Designing a minibinder against MraZ

The target is the bacterial transcriptional regulator MraZ.

Target sequence: MFIGTYYHSLDEKHRVAIPKSFRTELTPGSVITYGLDGCLFLFPSDSWNRLVEKLQTLPLTSKPARDFLRLLTYHASLVDADQLGRTLLPANLLELAHLTKEIVFAGALSRVEIWDKTRYHTYVESLSSQAGELEEALSELGI

Starting binder sequence: DEVERAYQKMMAAFWRLFEKFLEVPDDPKSQRKAAKKMVKKMDRYYRRFERKANGGDDDDDDDEEAFEDFDDDDDQ

Predicted structure:
């Protein structure tokens, strides 16, 4: 189970330290790929394997299902942490998630999300604004 | 840029459909039913993307694909 938010930086070789609290569940065979909302998803090995098993049950006659499977696997990379707990982020994933120097690791229970720090804060602020917009709309109706 | 945004919107929809599929019970009947529904919706999103990528208009994205879709009840 992954919870909490951790701030780290990419080095010049595009390596980043995995938070210590996440390392015990990120065993060999953990996978990183492109995710939702402009972030990367990092899965433990067992979660990734379960995801792939479910994905393979989709009808192969569906072109979008085949393309979705290919897109997930084409962008997927094995996480290979060094002795200091650092992993290399592949260049294509850096580009897809618009990652710069400052990185956020966010626990999402069954997975870890990896965000550009600026985009993470913009996303989080947009969630608060959506809640505020609903509250304002209800208030203007006299409720 | 517009085509790239449409592609990413389609991919986000695919992820969300798949996350719902991961929550489906493991019995074979539920899995087959959910897999068929997921593929139907993926086909809809893919056609929407193709239309935009080929220079079509965006006026067909008002299709009401709200996510209460596993209550189809049509078992043929």
């Amino acid at each position: 189970m992954f919870i909490g938010t951790y701030y780290h930086s990419l080095d010049e070789k595009h390596r980043v330290a995995i938070p210590k609290s996440f390392r015990t569940e990120l065993t060999p065979g953990s996978v990183i790929t492109y995710g939702l909302d402009g972030c990367l998803f990092l899965f433990p090995s067992d979660s990734w394997n379960r995801l792939v098993e479910k994905l393979q049950t989709l009808p192969l006659t569906s072109k979008p299902a085949r393309d979705f499977l290919r897109l997930l696997t084409y962008h997927a990379s094995l996480v290979d942490a060094d002795q200091l707990g650092r992993t290399l982020l592949p260049a294509n994933l850096l580009e897809l998630a618009h990652l710069t120097k400052e990185i956020v690791f966010a626990g999402a229970l069954s997975r870890v999300e990896i965000w550009d720090k600026t985009r993470y804060h913009t996303y989080v602020e947009s969630l608060s604004s959506q809640a505020g917009e609903l509250e304002e709309a209800l208030s203007e109706l006299g409720i | 840029d517009e085509v790239e945004r449409a592609y990413q919107k389609m991919m986000a929809a695919f992820w969300r459909l798949f996350e719902k599929f991961l929550e489906v019970p493991d019995d074979p009947k539920s899995q087959r039913k959910a897999a068929k529904k997921m593929v139907k919706k993926m086909d809809r999103y893919y056609r929407r993307f193709e239309r935009k990528a080929n220079g079509g208009d965006d006026d067909d994205d008002d299709d009401e694909e709200a996510f209460e879709d596993f209550d189809d009840d049509d078992d043929q």

All structures and effects on binding described here are computed, and none has been tested experimentally.

1. Suppose the starting binder takes A6E, Y7F and M11L, where A6 has no steady contact, Y7 touches target L71, and M11 touches target F68 and L71. Is that an upgrade for binding? Yes, a predicted upgrade. E6 and F7 make no steady contact, but L11 keeps methionine's partners and adds target Y34 and L36. Binder Q8 gains a hydrogen bond to target Y34, and binder V39 reaches target L58. Branched leucine may fit this hydrophobic patch better, though its effect is not isolated. This variant becomes the template, the best design so far, on which each step builds until a better one replaces it.

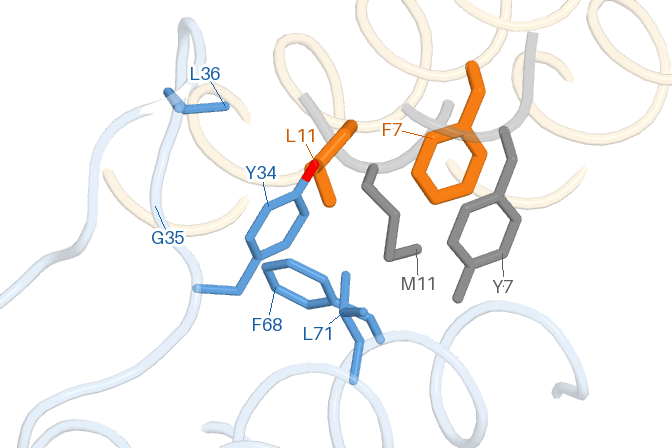
M11L and Y7F near target Y34, L36, F68 and L71, with old side chains gray, new ones orange and target residues blue. Here and below, any dashes link polar atoms that lie close in one sampled model; the discussion ignores those that don't recur across predictions.

2. Binder W15 nestles among target L36, F41, F43, L51, F68 and L72, while L22 rests against target K54. What is the expected outcome of W15K with L22Y? Binding is likely much impaired relative to the template. The variant cannot be placed reliably on the target. Burying lysine's charge in a hydrophobic pocket is a plausible cause, although Y22 may contribute.

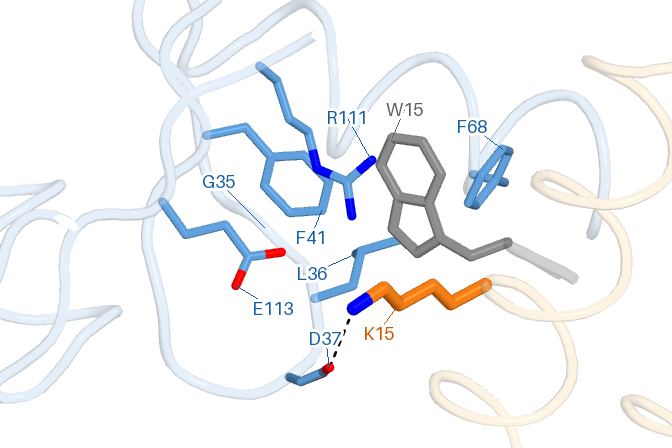
W15K near target L36, F41, F68 and R111.

3. Binder Q8 hydrogen-bonds to target Y34, L11 touches target Y34, L36, F68 and L71, and F21 meets target K54 and L58. How does a variant with Q8D, L11M and F21M fare? It is predicted to fare worse, and its position is uncertain. Shorter aspartate may miss the hydrogen bond, and flexible methionines may fit less snugly than the residues they replace.

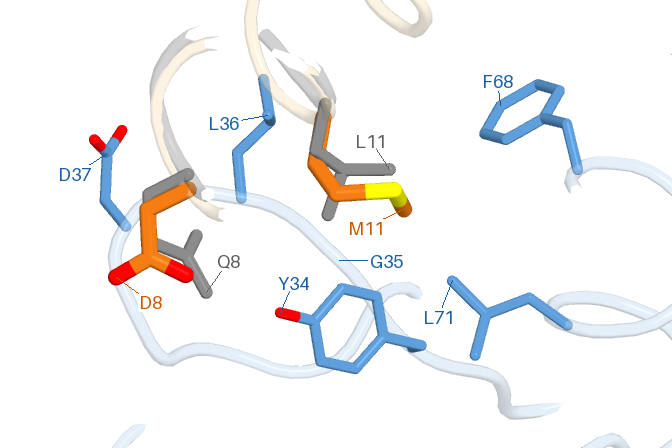
L11M and Q8D near target Y34, L36, D37 and L71.

4. Binder F14 lies against target P64 and F68, and V39, on the second helix, against target L58, P59 and S62. How do F14Y and V39A change binding? They boost predicted binding, and both enter the template. Y14 keeps target F68 and A39 keeps target P59, while binder A35 gains target L58 and binder F18 loses target F68. Smaller alanine might let the helix settle closer, but the contacts do not clearly explain the gain.

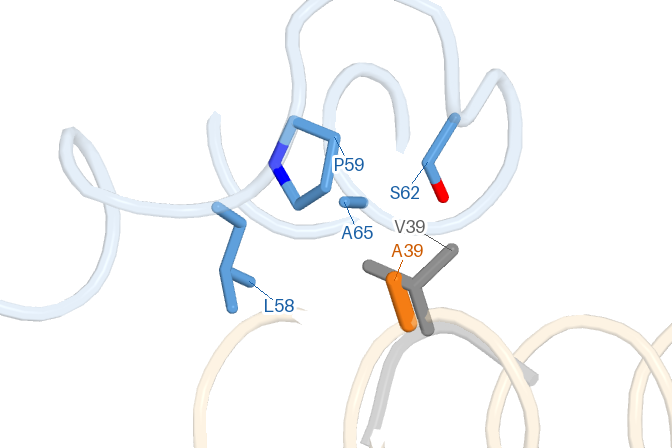
V39A near target L58, P59, S62 and A65.

5. Suppose Y14H and A35V replace binder residues that touch target F68 and L58, respectively. Is that an upgrade? No, a large predicted downgrade, with no dependable model of the complex. Histidine may be too polar a partner for target F68, and valine may crowd a spot that suits alanine.

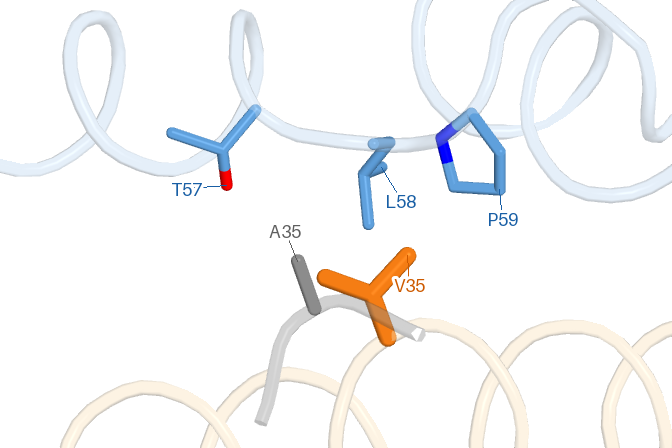
A35V near target T57, L58 and P59.

6. Binder L22 touches target K54 and has a backbone hydrogen bond with target R50, while Y46 leans on target P64. What should be expected from L22G with Y46L? Binding is likely far weaker than the template's. No clear bound arrangement emerges. Glycine removes a side chain and may loosen the first helix, while leucine gives up an aromatic ring that suits proline.

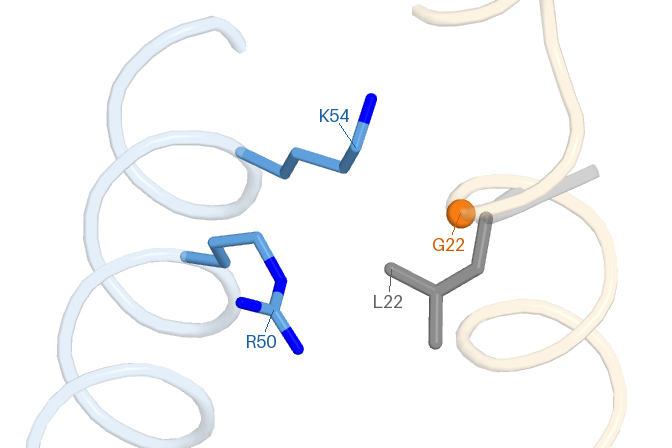
L22G near target R50 and K54.

7. Binder F18 contacts target L51, K54 and L55, and A39 contacts target P59. How does the variant with F18H and A39G fare? It fares far worse in the prediction, which leaves its contacts unresolved. Polar histidine probably suits the target's leucines poorly, and glycine may destabilize the second helix.

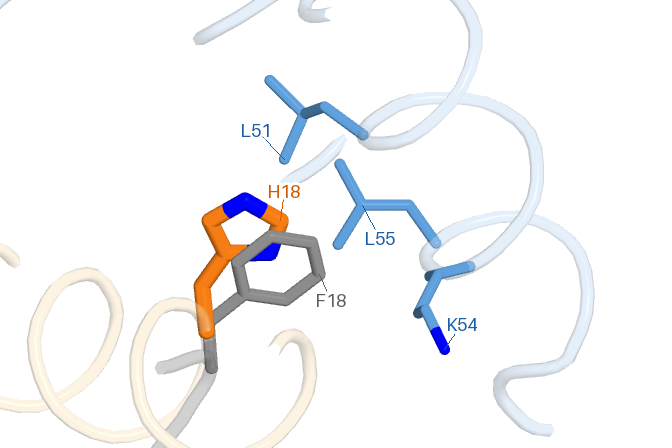
F18H near target L51, K54 and L55.

8. Binder Y14 touches target F68, whereas binder D63 lies in a loop without steady contact. What do Y14N and D63E do to binding? They sharply erode predicted binding, and the binder finds no convincing placement. Since D63E is a conservative substitution, losing the ring at position 14 is the likelier cause.

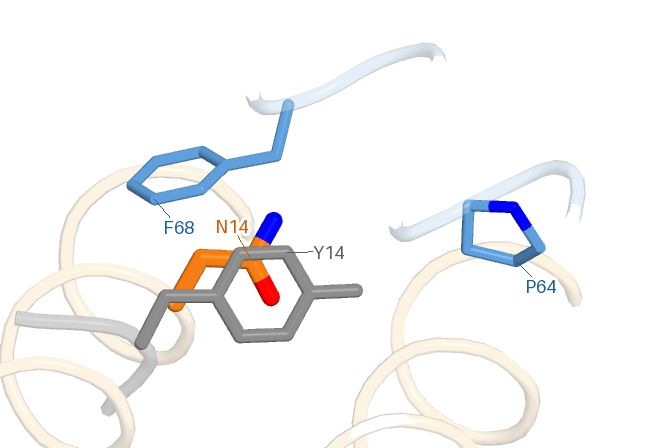
Y14N near target P64 and F68.

9. Suppose the binder takes Q8R, F21W and L22D, where Q8 hydrogen-bonds to target Y34, F21 touches target K54 and L58, and L22 meets target R50 and K54. Is that an upgrade? No, a predicted downgrade. R8 and W21 keep the old partners, D22 forms a salt bridge with target K54, and binder F18 trades target K54 for F68. However, binder Q31 loses its hydrogen bond to target K54, and binder A35 loses target L58. The salt bridge apparently fails to repay the disturbance around it.

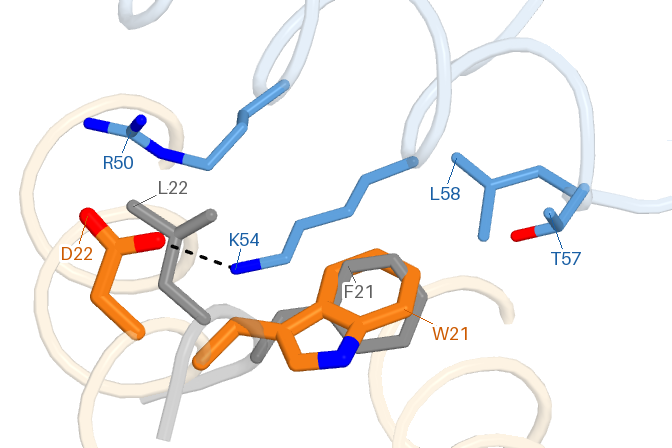
F21W and L22D near target R50, K54 and L58.

10. Binder W15 fills the hydrophobic pocket, L22 meets target R50 and K54, and D43 grazes target P64. What is the expected outcome of W15Y, L22Y and D43K? Binding is likely much impaired. Y15 hydrogen-bonds to the backbone of target Y34 and keeps target L36, F41 and F68, but loses F43, L51 and L72. Y22 touches target R50, and K43 stays marginal. Binder F18 gains target F68, while binder Q8 loses its hydrogen bond and F21 loses target L58. Tyrosine probably underfills the pocket, though the other substitutions may also matter.

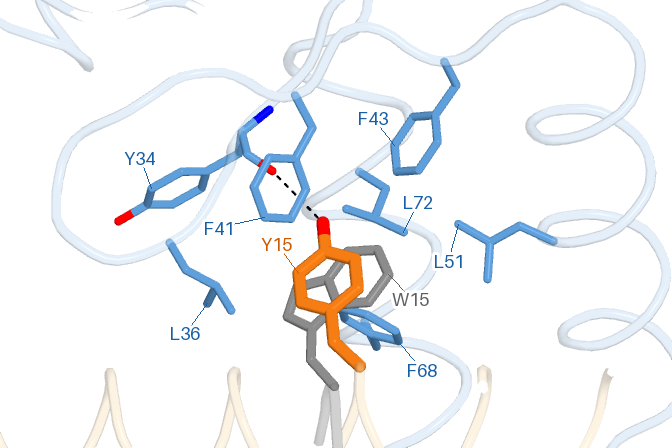
W15Y near target Y34, L36, F41, F43, L51, F68 and L72.

11. Binder M42 sits against target P64, A65 and F68, and Y46 also touches target P64. How does the variant with M42R and Y46F fare? It is predicted to fare far worse, with no trustworthy bound structure. Y46F preserves the ring, so arginine's charge on a nonpolar surface is the stronger suspect.

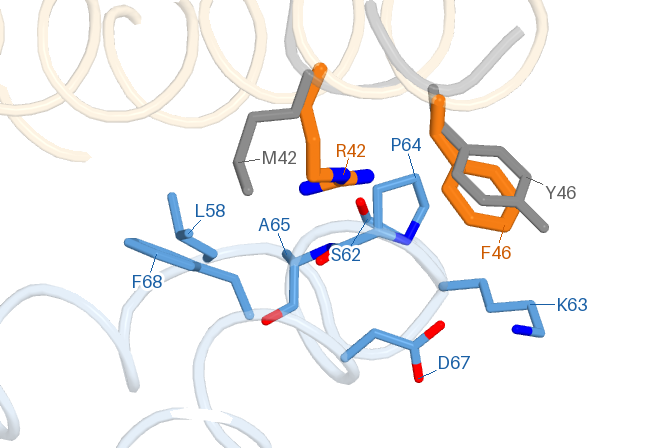
M42R and Y46F overlaid on the template's pose, near target P64, A65 and F68.

12. Binder Q31 hydrogen-bonds to target K54, and A35 touches target L58. How do Q31Y and A35S change binding? They erode it severely in the model, and no new contacts can be assigned. Bulky tyrosine may not reproduce glutamine's hydrogen bond, and serine puts a polar group beside leucine.

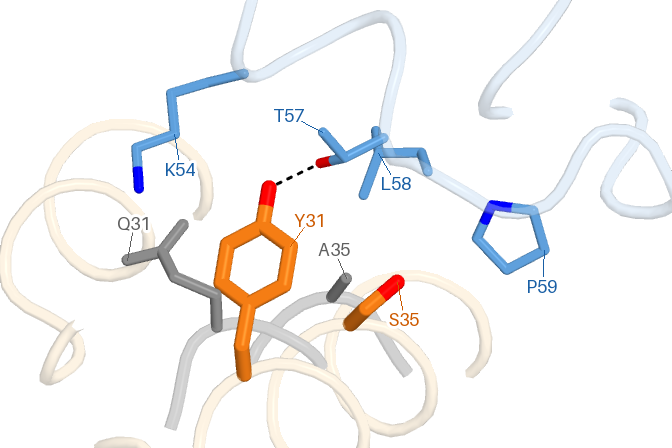
Q31Y and A35S near target K54, T57, L58 and P59.

13. Suppose W15Y and F21D replace the binder's pocket-filling tryptophan and the ring that covers target K54 and L58. Is that an upgrade? No, a large predicted downgrade, with the binding geometry left in doubt. Both substitutions remove hydrophobic surface, which any attraction between aspartate and target K54 seems unable to offset.

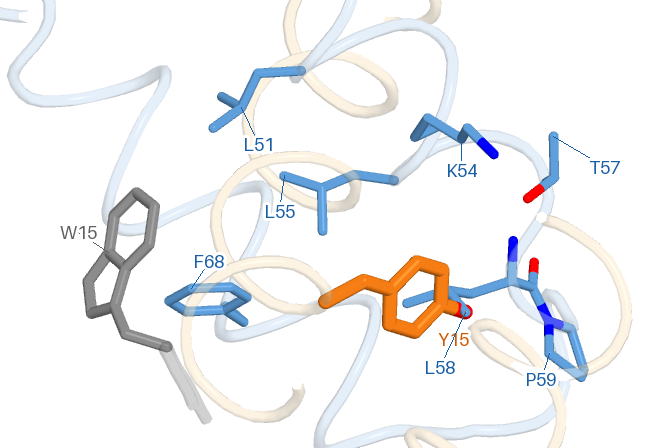
W15Y overlaid on the template's pose, with target L51, K54, L55 and F68.

14. Binder Y14 and M42 share target F68, and M42 also reaches target P64 and A65. What should be expected from Y14I with M42I? Binding is likely far poorer than the template's, and the complex cannot be modeled with confidence. Hydrophobicity alone seems insufficient: isoleucine branches near the backbone and may lack the reach or shape needed here.

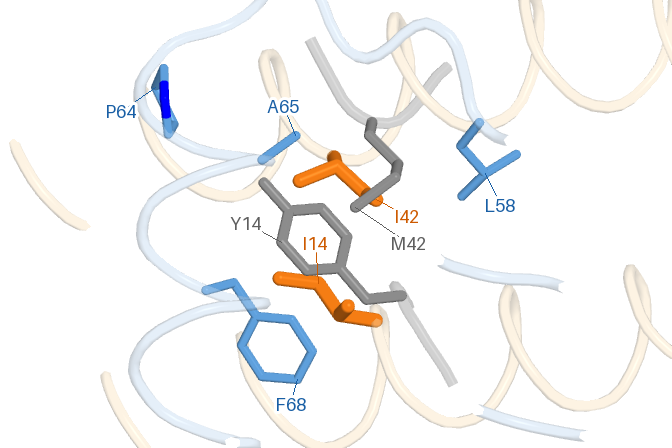
M42I and Y14I near target P64, A65 and F68.

15. Binder A12 brushes target L36, F18 contacts target L51, K54 and L55, and A35 touches target L58. How does the variant with A12F, F18D and A35L fare? It fares far worse computationally, without a settled position on the target. Aspartate beside leucines is probably costly, and enlarging the alanines may cause clashes.

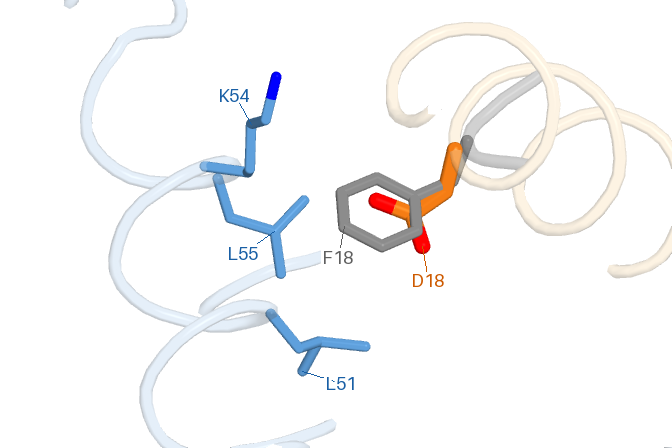
F18D overlaid on the template's pose, near target L51, K54 and L55.

16. Binder F21 and M38 both rest on target L58, with F21 also against target K54. What do F21L and M38Q do to binding? They greatly erode predicted binding, leaving no reliable picture of the interface. A smaller side chain at 21 and a polar one at 38 may thin the hydrophobic cover over target L58.

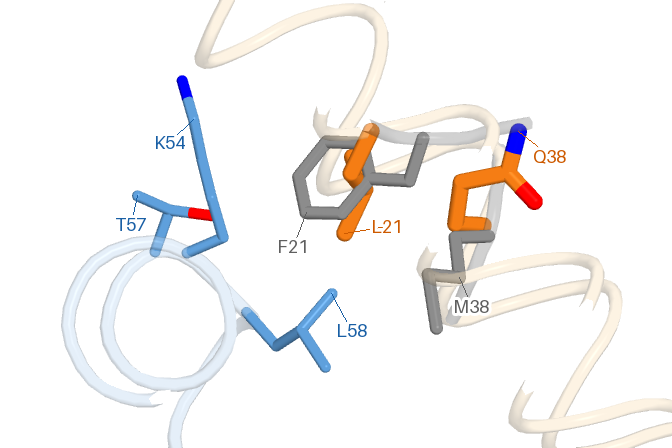
F21L and M38Q near target K54, T57 and L58.

17. Suppose the binder takes Y14F and F18L, where Y14 touches target F68 and F18 touches target L51, K54 and L55. Is that an upgrade? Yes, a large predicted upgrade, and both substitutions are kept. The restored F14 touches target P64 as well as F68, and L18 retains target L51 and L55. Binder L22 gains target L51 and binder D43 hydrogen-bonds to target S62, although binder A35 loses target L58. Compact leucine may let the helix seat better, but neither substitution is tested alone.

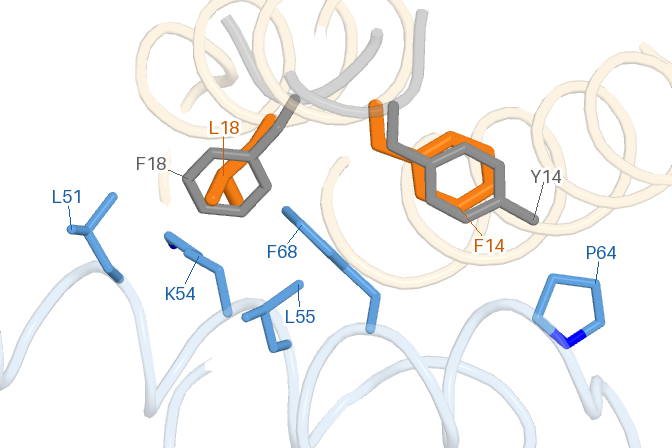
F18L and Y14F near target L51, L55, P64 and F68.

The best design comes from step 17. It carries A6E, Y7F, M11L, F18L and V39A, and is predicted to bind far better than the start, with a confidently modeled interface.

Final binder sequence: DEVEREFQKMLAAFWRLLEKFLEVPDDPKSQRKAAKKMAKKMDRYYRRFERKANGGDDDDDDDEEAFEDFDDDDDQ

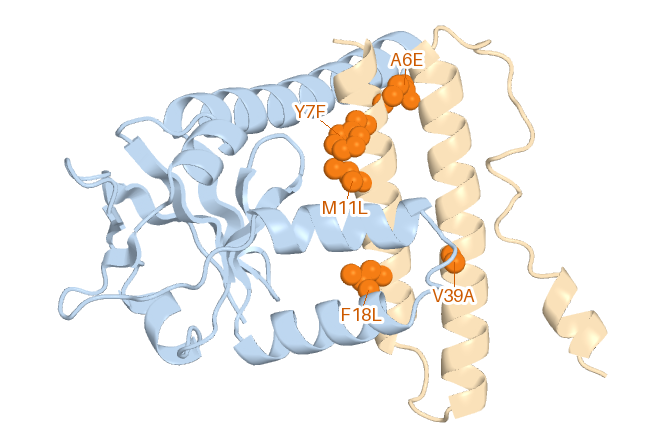
The final complex, with the target pale blue, the binder pale orange and side chains that differ from the start as orange spheres.

Against MraZ, the predictions favor a hydrophobic face on the binder's first helix. Tryptophan at 15 fills the pocket around target F41, F43 and L72, flanked by leucine at 11, phenylalanine at 14 and leucine at 18. Binder F21 and L22 extend this face over target K54. On the second helix, they favor nonpolar M38 against target L58, small A39 against target P59, and M42 and aromatic Y46 around target P64. Polar links complete the interface: binder Q8 to target Y34 and the D37 backbone, binder D26 and Q31 to target K54, and binder D43 to target S62.

The predictions disfavor variants with charged or polar replacements at binder positions 15, 18, 21, 38 or 42, histidine, asparagine or isoleucine at 14, glycine in the helices, or larger residues at 35. Because every step combines substitutions, these preferences are inferences about individual positions.